Substitutions in a minibinder against a pyridoxamine 5'-phosphate oxidase family protein

The target is a pyridoxamine 5'-phosphate oxidase family protein from an Acidimicrobiia bacterium.

Target sequence: MEPITKAQCQRLLAEEPVGHLAVIADDEPYVTPISFVHMNDAVYLRTGPGRRLTALLAGGRCCIEVSRYSNEQGDWESVLVFGTAEVVEESGEEADAIGLLLVKYRNVFGSALAFSRPTPLAPQEVVVKVPIDEMSGRSSGAGFAPRTRPGRL

Starting binder: DEFPEALKKLMDATLIKFFRSALHAYKRYRAANPGQDPRKTPMGKSFRALLADLVQEIENHGLIGIIEGELNQI

Modelled complex:
Amino acid sequence: MEPITKAQCQRLLAEEPVGHLAVIADDEPYVTPISFVHMNDAVYLRTGPGRRLTALLAGGRCCIEVSRYSNEQGDWESVLVFGTAEVVEESGEEADAIGLLLVKYRNVFGSALAFSRPTPLAPQEVVVKVPIDEMSGRSSGAGFAPRTRPGRL
Amino acid sequence: DEFPEALKKLMDATLIKFFRSALHAYKRYRAANPGQDPRKTPMGKSFRALLADLVQEIENHGLIGIIEGELNQI
């Protein structure tokens, strides 16, 4: 397994549609899938009220994992991002994050409106920013491919 | 006897917010990339397609009058 460069980590964050956000909720690990964007040395996501948002606002450090696998070659890349989340309150920064999320996931879902399903939570969602205080990436490199358990990184 | 009217109002407000957020991000993209034609770059094309989708949905919801003054910024 080989470390990858900052630029390779950033490419993975830009291209991969699914990340996993790990938080400590009620003294236990709690992991959920996220839609996210990377900009300005931070990761942004939209989230509504719930256990995840409560844990993020408790001020603990969180971890975001993003990975990619090639079934044909057994190759993989993985990035871990650590930071402490905050709610984005500045309207320009919020708009940038929402706009980039809509662009990134328009191509995944075929329509920006896939995010606007009628639910009581959509209007109460907030934008959360995780400034990156530590980022590390690994790849399969030559030879050894990990099994299907990337958490060994 | 239900909340469908309130939910529709919230969804309409969310749709307008999404349009304005997309427009804001597009304008920031253009300002960051002067001299590039946004009709020809992959990111510019993606923003323009997104904005077209949002305008169409706003029109379908009868809300075009709310954003009429912003359409020339696309």

Every structure and every verdict on binding here comes from computation, with nothing measured.

Binder T14, in helix 2, only grazes target P123. What happens when T14E puts a negative charge there?

Result: Predicted affinity increases greatly, and this mutant becomes the running best. E14 forms a salt bridge with target R46, and the binder shifts, gaining contacts with target G110, R106 and P120 while giving up others with P123, P118 and L113. The charge pair probably helps, though the new placement may matter too.

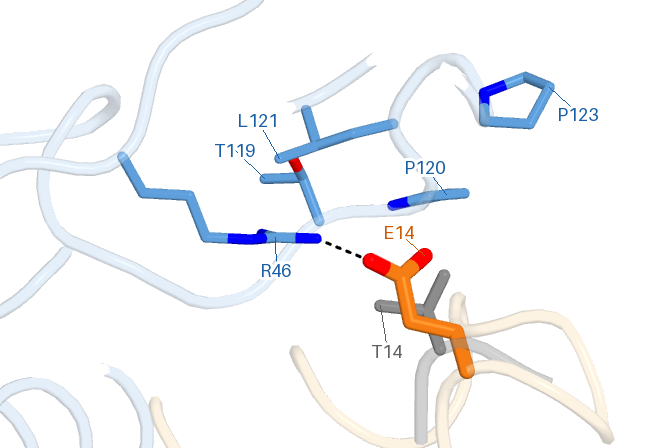
T14E near target R46 and P123, with the old side chain gray, the new one orange and target residues blue. Only one of the repeated predictions is pictured each time, with dashes for its possible hydrogen bonds; the text counts only contacts that most of the models share.

Binder E2, in the opening loop, rests against target G110 and hydrogen bonds to the backbone of S111. How does the shorter, neutral side chain of E2N fare?

Result: Computed binding goes up, and E2N joins T14E in the running best. N2 merely brushes target F109, so the contacts do not explain the gain.

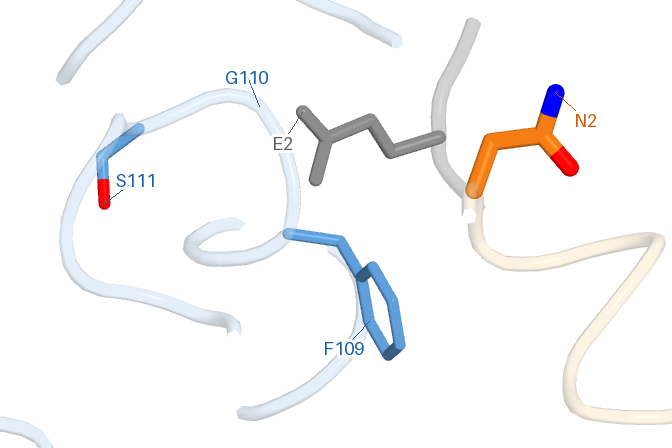
E2N beside target F109, G110 and S111.

In helix 3, binder A49 scarcely reaches target R106. What comes of lengthening it with A49Q?

Result: The substitution is predicted to be damaging and is dropped. Q49 does lie against target R106, but binder A6 trades target F109 for P118, binder F18 leaves target R46, and binder H24 loses its hydrogen bond to the backbone of target G92. These distant changes may outweigh the added contact.

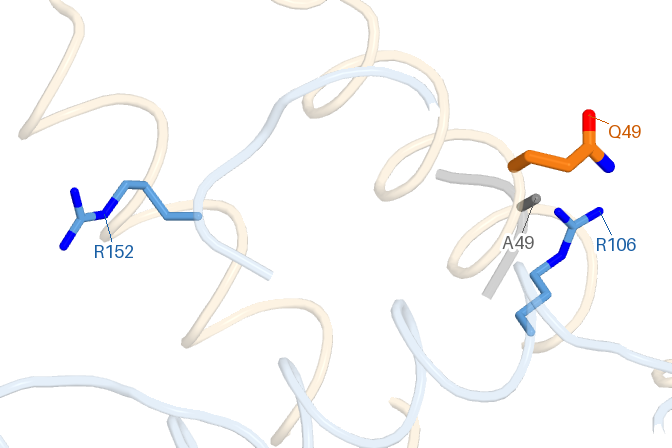
A49Q with target R106 and R152.

Binder L10 sits in a loop against target L121. What does the acidic substitution L10E do?

Result: Computed binding goes down steeply, and leucine stays. The mutant cannot be placed reliably on the target. A charge is plausibly a poor partner for the nonpolar side chain that leucine touches.

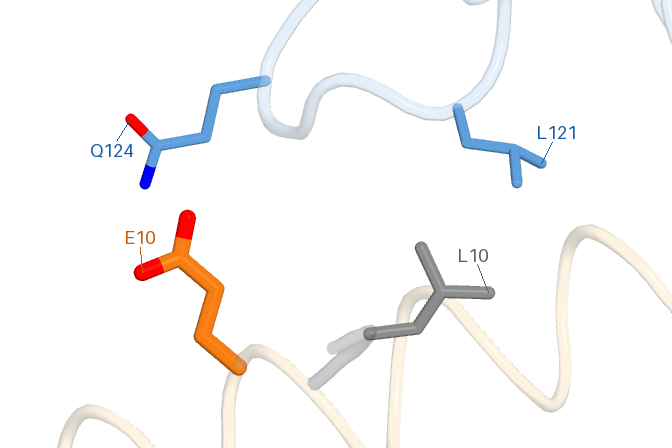
L10E laid onto the earlier design's pose, near target L121 and Q124.

Binder H24, in helix 2, touches target G92, A95 and D96, hydrogen bonding to D96 and the G92 backbone. How does H24K compare?

Result: Predicted affinity decreases sharply, so the running best is unchanged. No dependable bound arrangement emerges. Although lysine could pair with an aspartate, its flexible chain probably cannot reproduce the ring's combination of packing and directed hydrogen bonds.

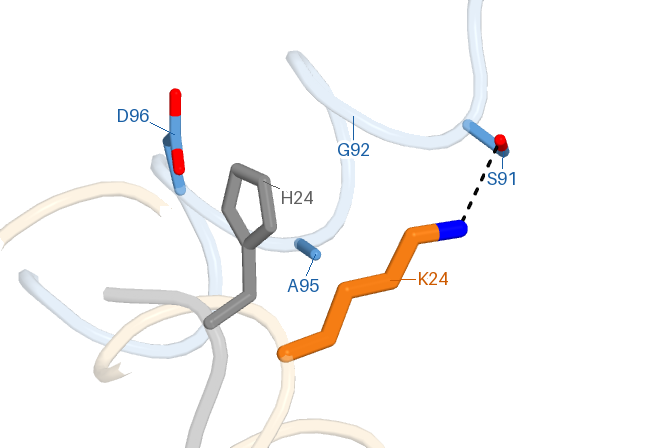
H24K among target S91, G92, A95 and D96.

Also in helix 2, binder F18 contacts target R46, I98, L102 and L121. What follows when F18Y adds a hydroxyl?

Result: The substitution is predicted to be tolerated, with no clear gain, and is not kept. Y18 hydrogen bonds to target R46 and lies against I98, L102 and P118. Binder H24 meanwhile loses some of its hold on target G92 and D96, which may cancel the benefit.

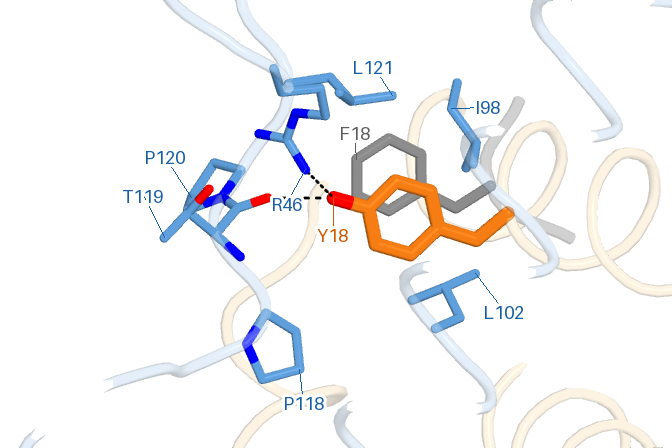
F18Y with target R46, I98, L102 and P118.

Return to binder A49 and its glancing contact with target R106. Does the branched, nonpolar side chain of A49I make a difference?

Result: Computed binding is about level, and alanine remains. I49 settles against target R106, as glutamine does. Since neither improves the prediction, extra contact here seems to offer little.

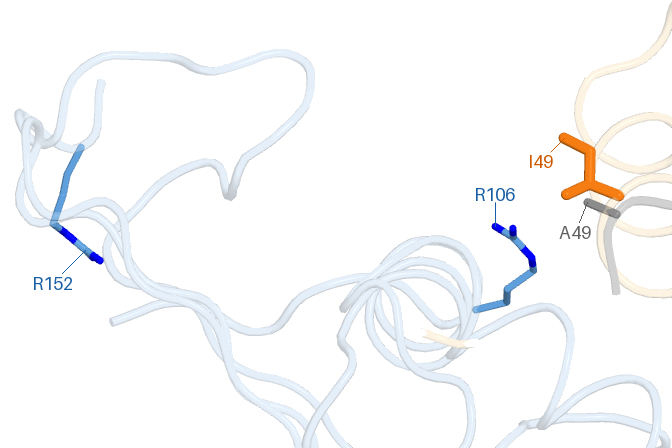
A49I beside target R106 and R152.

Binder F3, in helix 1, nestles against target Y105, R106 and F109. What does a hydroxyl do on this ring, in F3Y?

Result: Predicted affinity decreases, and the mutant is set aside. Y3 finds no stable contact, the binder moves, and its A6 parts from target F109. The hydroxyl may be hard to accommodate where the plain ring fits.

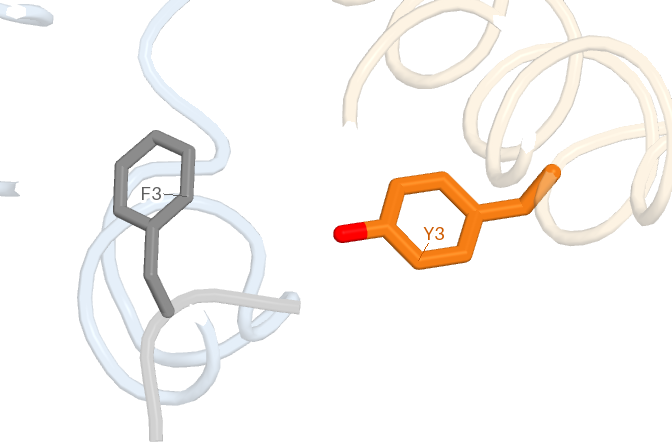
F3Y with the old binder laid onto the new pose and no target residue close enough to draw.

Binder S46, in helix 3, hydrogen bonds to target N107. What is the effect of the larger, hydrophobic S46L?

Result: It is predicted to be severely damaging, and serine is retained. L46 cannot make the hydrogen bond and only skims target V103. Contacts appear elsewhere with target P118 and P120, while some packing against R46 and D96 disappears. The position may prefer something small and polar.

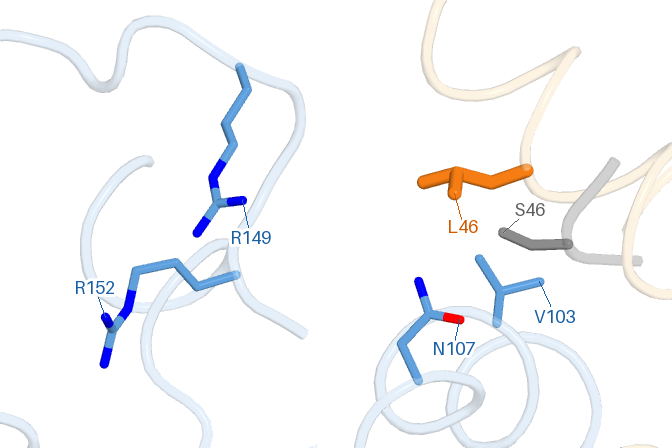
S46L near target V103, N107, R149 and R152.

Consider again the ring of binder F18, set against target R46, I98, L102 and L121. What if F18G removes the side chain altogether?

Result: Computed binding goes down, and the running best stands. G18 hardly meets target L102. The binder shifts, its F3 loses target R106 and F109, and its K17 comes near the like charge of target R46. Lost nonpolar packing is a likely cause, and glycine may also loosen the helix.

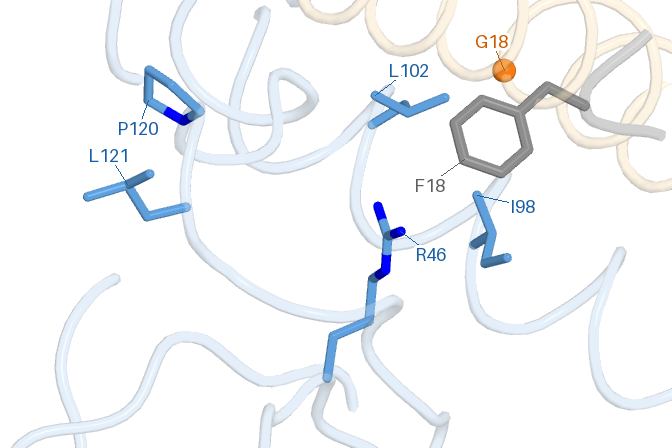
F18G with target R46, I98, L102 and L121.

Binder L50, in helix 3, fits against target L102, V103 and R106. How does this patch respond to the aromatic ring of L50F?

Result: Predicted affinity decreases greatly, so leucine is kept. The mutant has no trustworthy placement from which to read contacts. Both residues are hydrophobic, which suggests that the ring's size or rigid shape is the problem.

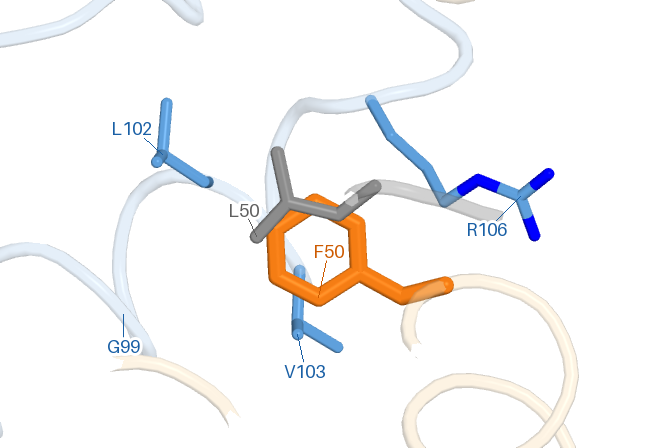
L50F among target G99, L102, V103 and R106.

Binder F18 has the positive target R46 as a neighbour, along with I98, L102 and L121. What happens with an opposite charge, in F18D?

Result: Computed binding goes down a long way, and the substitution is discarded. D18 makes a salt bridge with target R46 and still touches L102, but I98 and L121 are lost, and in the shifted complex binder F3 leaves target R106 and F109. A charge pair apparently cannot replace nonpolar packing at this position.

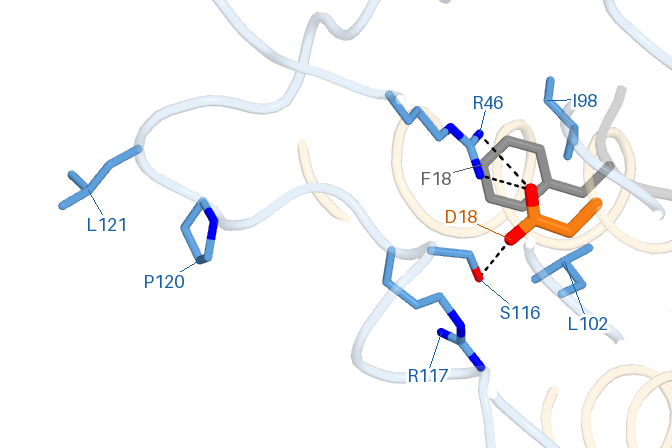
F18D with target R46, I98, L102 and L121.

The ring of binder F3 meets target Y105, R106 and F109. How does the smaller but still hydrophobic F3V perform?

Result: The change is predicted to be highly damaging, and phenylalanine stays. No reliable complex is obtained. Valine probably lacks the necessary reach and flat surface, and together with F3Y this points to a preference for an unmodified ring.

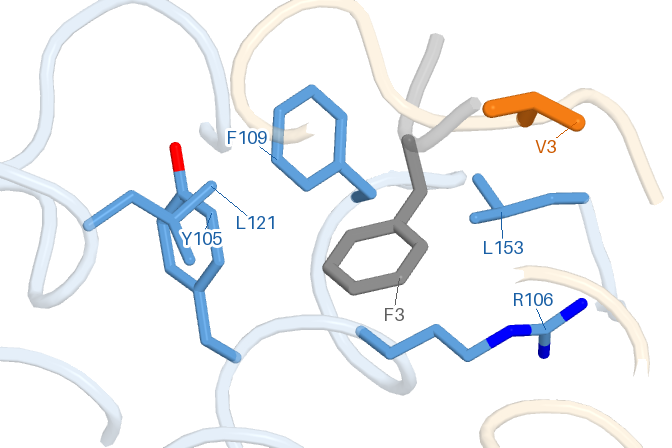
F3V laid onto the earlier design's pose, near target Y105, R106 and F109.

Binder D1, at the tip of the chain, makes faint contact with target F109. What does one more carbon do in D1E?

Result: Predicted affinity is essentially unchanged, and D1E is not carried forward. E1 touches target F109 just as lightly, and binder A6 loses that residue at no evident cost. The first position seems to contribute little.

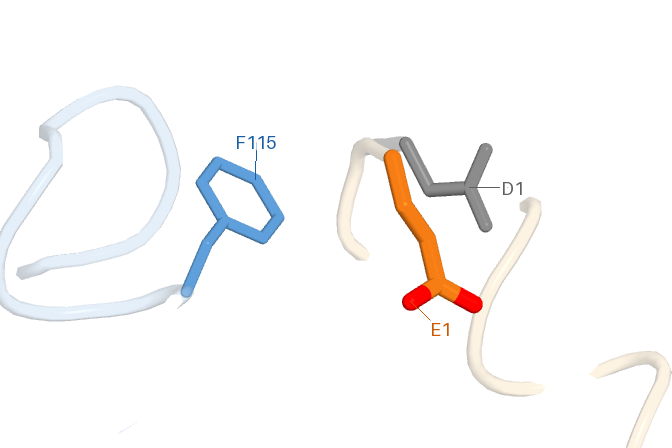
D1E with target F115.

Binder F18 still lies against target R46, I98, L102 and L121. What happens when F18L exchanges the ring for a branched aliphatic chain?

Result: The substitution is predicted to be advantageous and enters the running best alongside E2N/T14E. L18 keeps target L102 and meets the target loop at P118, T119 and P120. Binder F3, E14 and K17 also gain contacts with that loop, although K17 loses its salt bridge to target E94 and binder H24 its packing against target D96. A more compact hydrophobe may let the loop fit more closely.

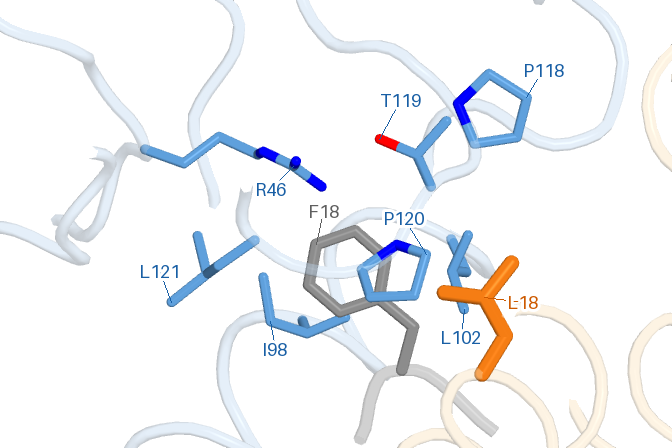
F18L with target L102, P118, T119 and P120.

In this running best, binder L10 leans on target T119. How does the bulkier L10Y fare?

Result: Computed binding goes down markedly, and leucine remains. Y10 still touches target T119, and the only contact lost is between binder K17 and target P120, which hardly explains so large a fall.

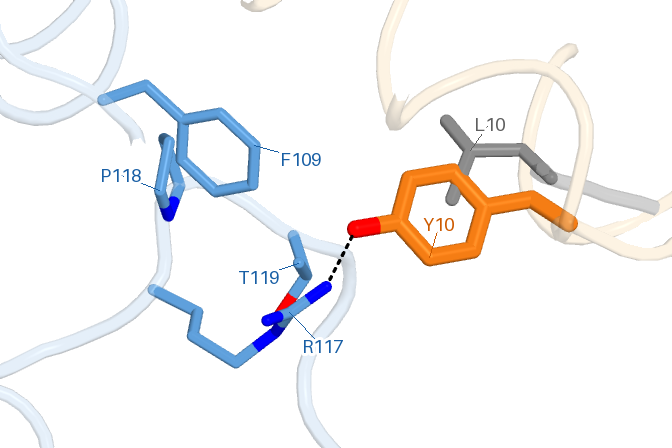
L10Y near target F109, R117, P118 and T119.

Binder F47, in helix 3, covers target L100 and V103. What does the long, positive side chain of F47R bring?

Result: Predicted affinity decreases, and the mutant is not adopted. R47 holds target V103 but loses L100. Binder S21 leaves target A95 and I98, and binder F3 leaves target F109, despite new contacts elsewhere with target G92 and P118. This nonpolar patch probably suits a ring better than a charge.

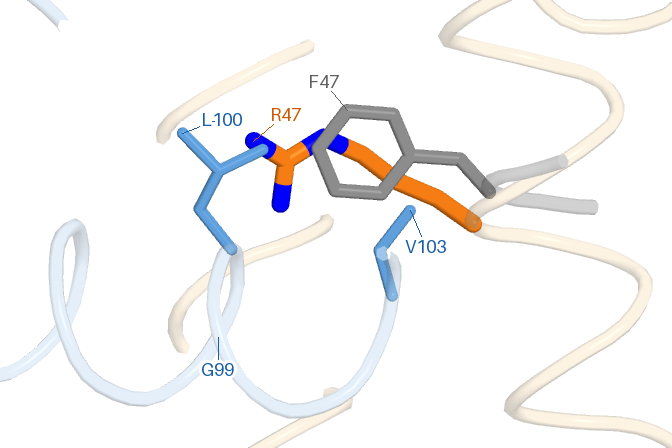
F47R beside target G99, L100 and V103.

Binder S46 now makes only a slight contact with target V103. What about valine here, in S46V?

Result: It is predicted to be very damaging, and serine stays. V46 presses against target V103 and R152, while binder F47 loses target L100. The serine shows no hydrogen bond to target N107 in this running best, so losing that bond cannot explain both S46L and S46V. Added nonpolar bulk may instead disturb the surrounding fit.

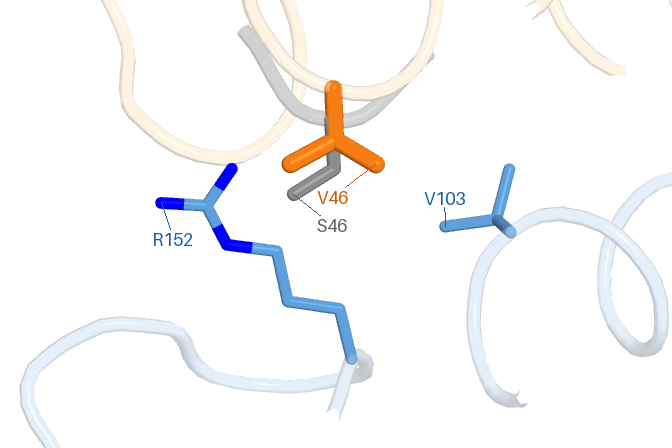
S46V with target V103 and R152.

The best design overall is E2N/T14E/F18L, with a confidently modelled interface and predicted binding far above that of the start.

Final binder: DNFPEALKKLMDAELIKLFRSALHAYKRYRAANPGQDPRKTPMGKSFRALLADLVQEIENHGLIGIIEGELNQI

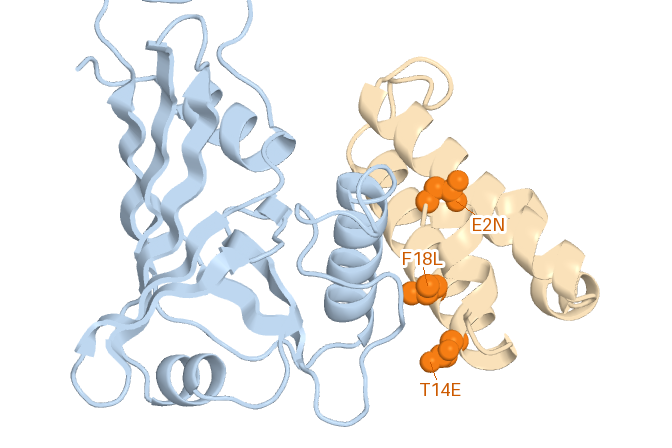
The whole final complex, with the target pale blue, the binder pale orange and the side chains of E2N/T14E/F18L as orange spheres.

What, then, does this target want? The predictions favor well-fitted nonpolar side chains along the target helix that carries L100, L102 and V103, and against the nearby loops. Leucine at binder position 18 links target L102 to P118, T119 and P120, while binder F47 and L50 flank target V103. Binder F3 lays a plain ring against target R106, F109 and P118, and binder L10 meets target T119. The small binder residues S21 and A25 also line the target helix, though no mutant tests them.

Around this core, the predictions favor particular polar residues: asparagine at binder position 2, glutamate at 14, histidine at 24 and serine at 46. Binder H24 hydrogen bonds to target D96. Binder E14 pairs with target R46 when first introduced, although its contact in the final model is with target P120. Salt bridges from binder R28 to target D96 and from binder D53 to target R106 complete the modelled interface, but their worth is untested.

The predictions argue against glycine or aspartate at binder position 18, tyrosine or valine at 3, glutamate or tyrosine at 10, lysine at 24, larger hydrophobes at 46, arginine at 47, glutamine at 49 and phenylalanine at 50. They favor side chains that fit their own site while preserving the packing around it, since one new contact often comes at the price of others.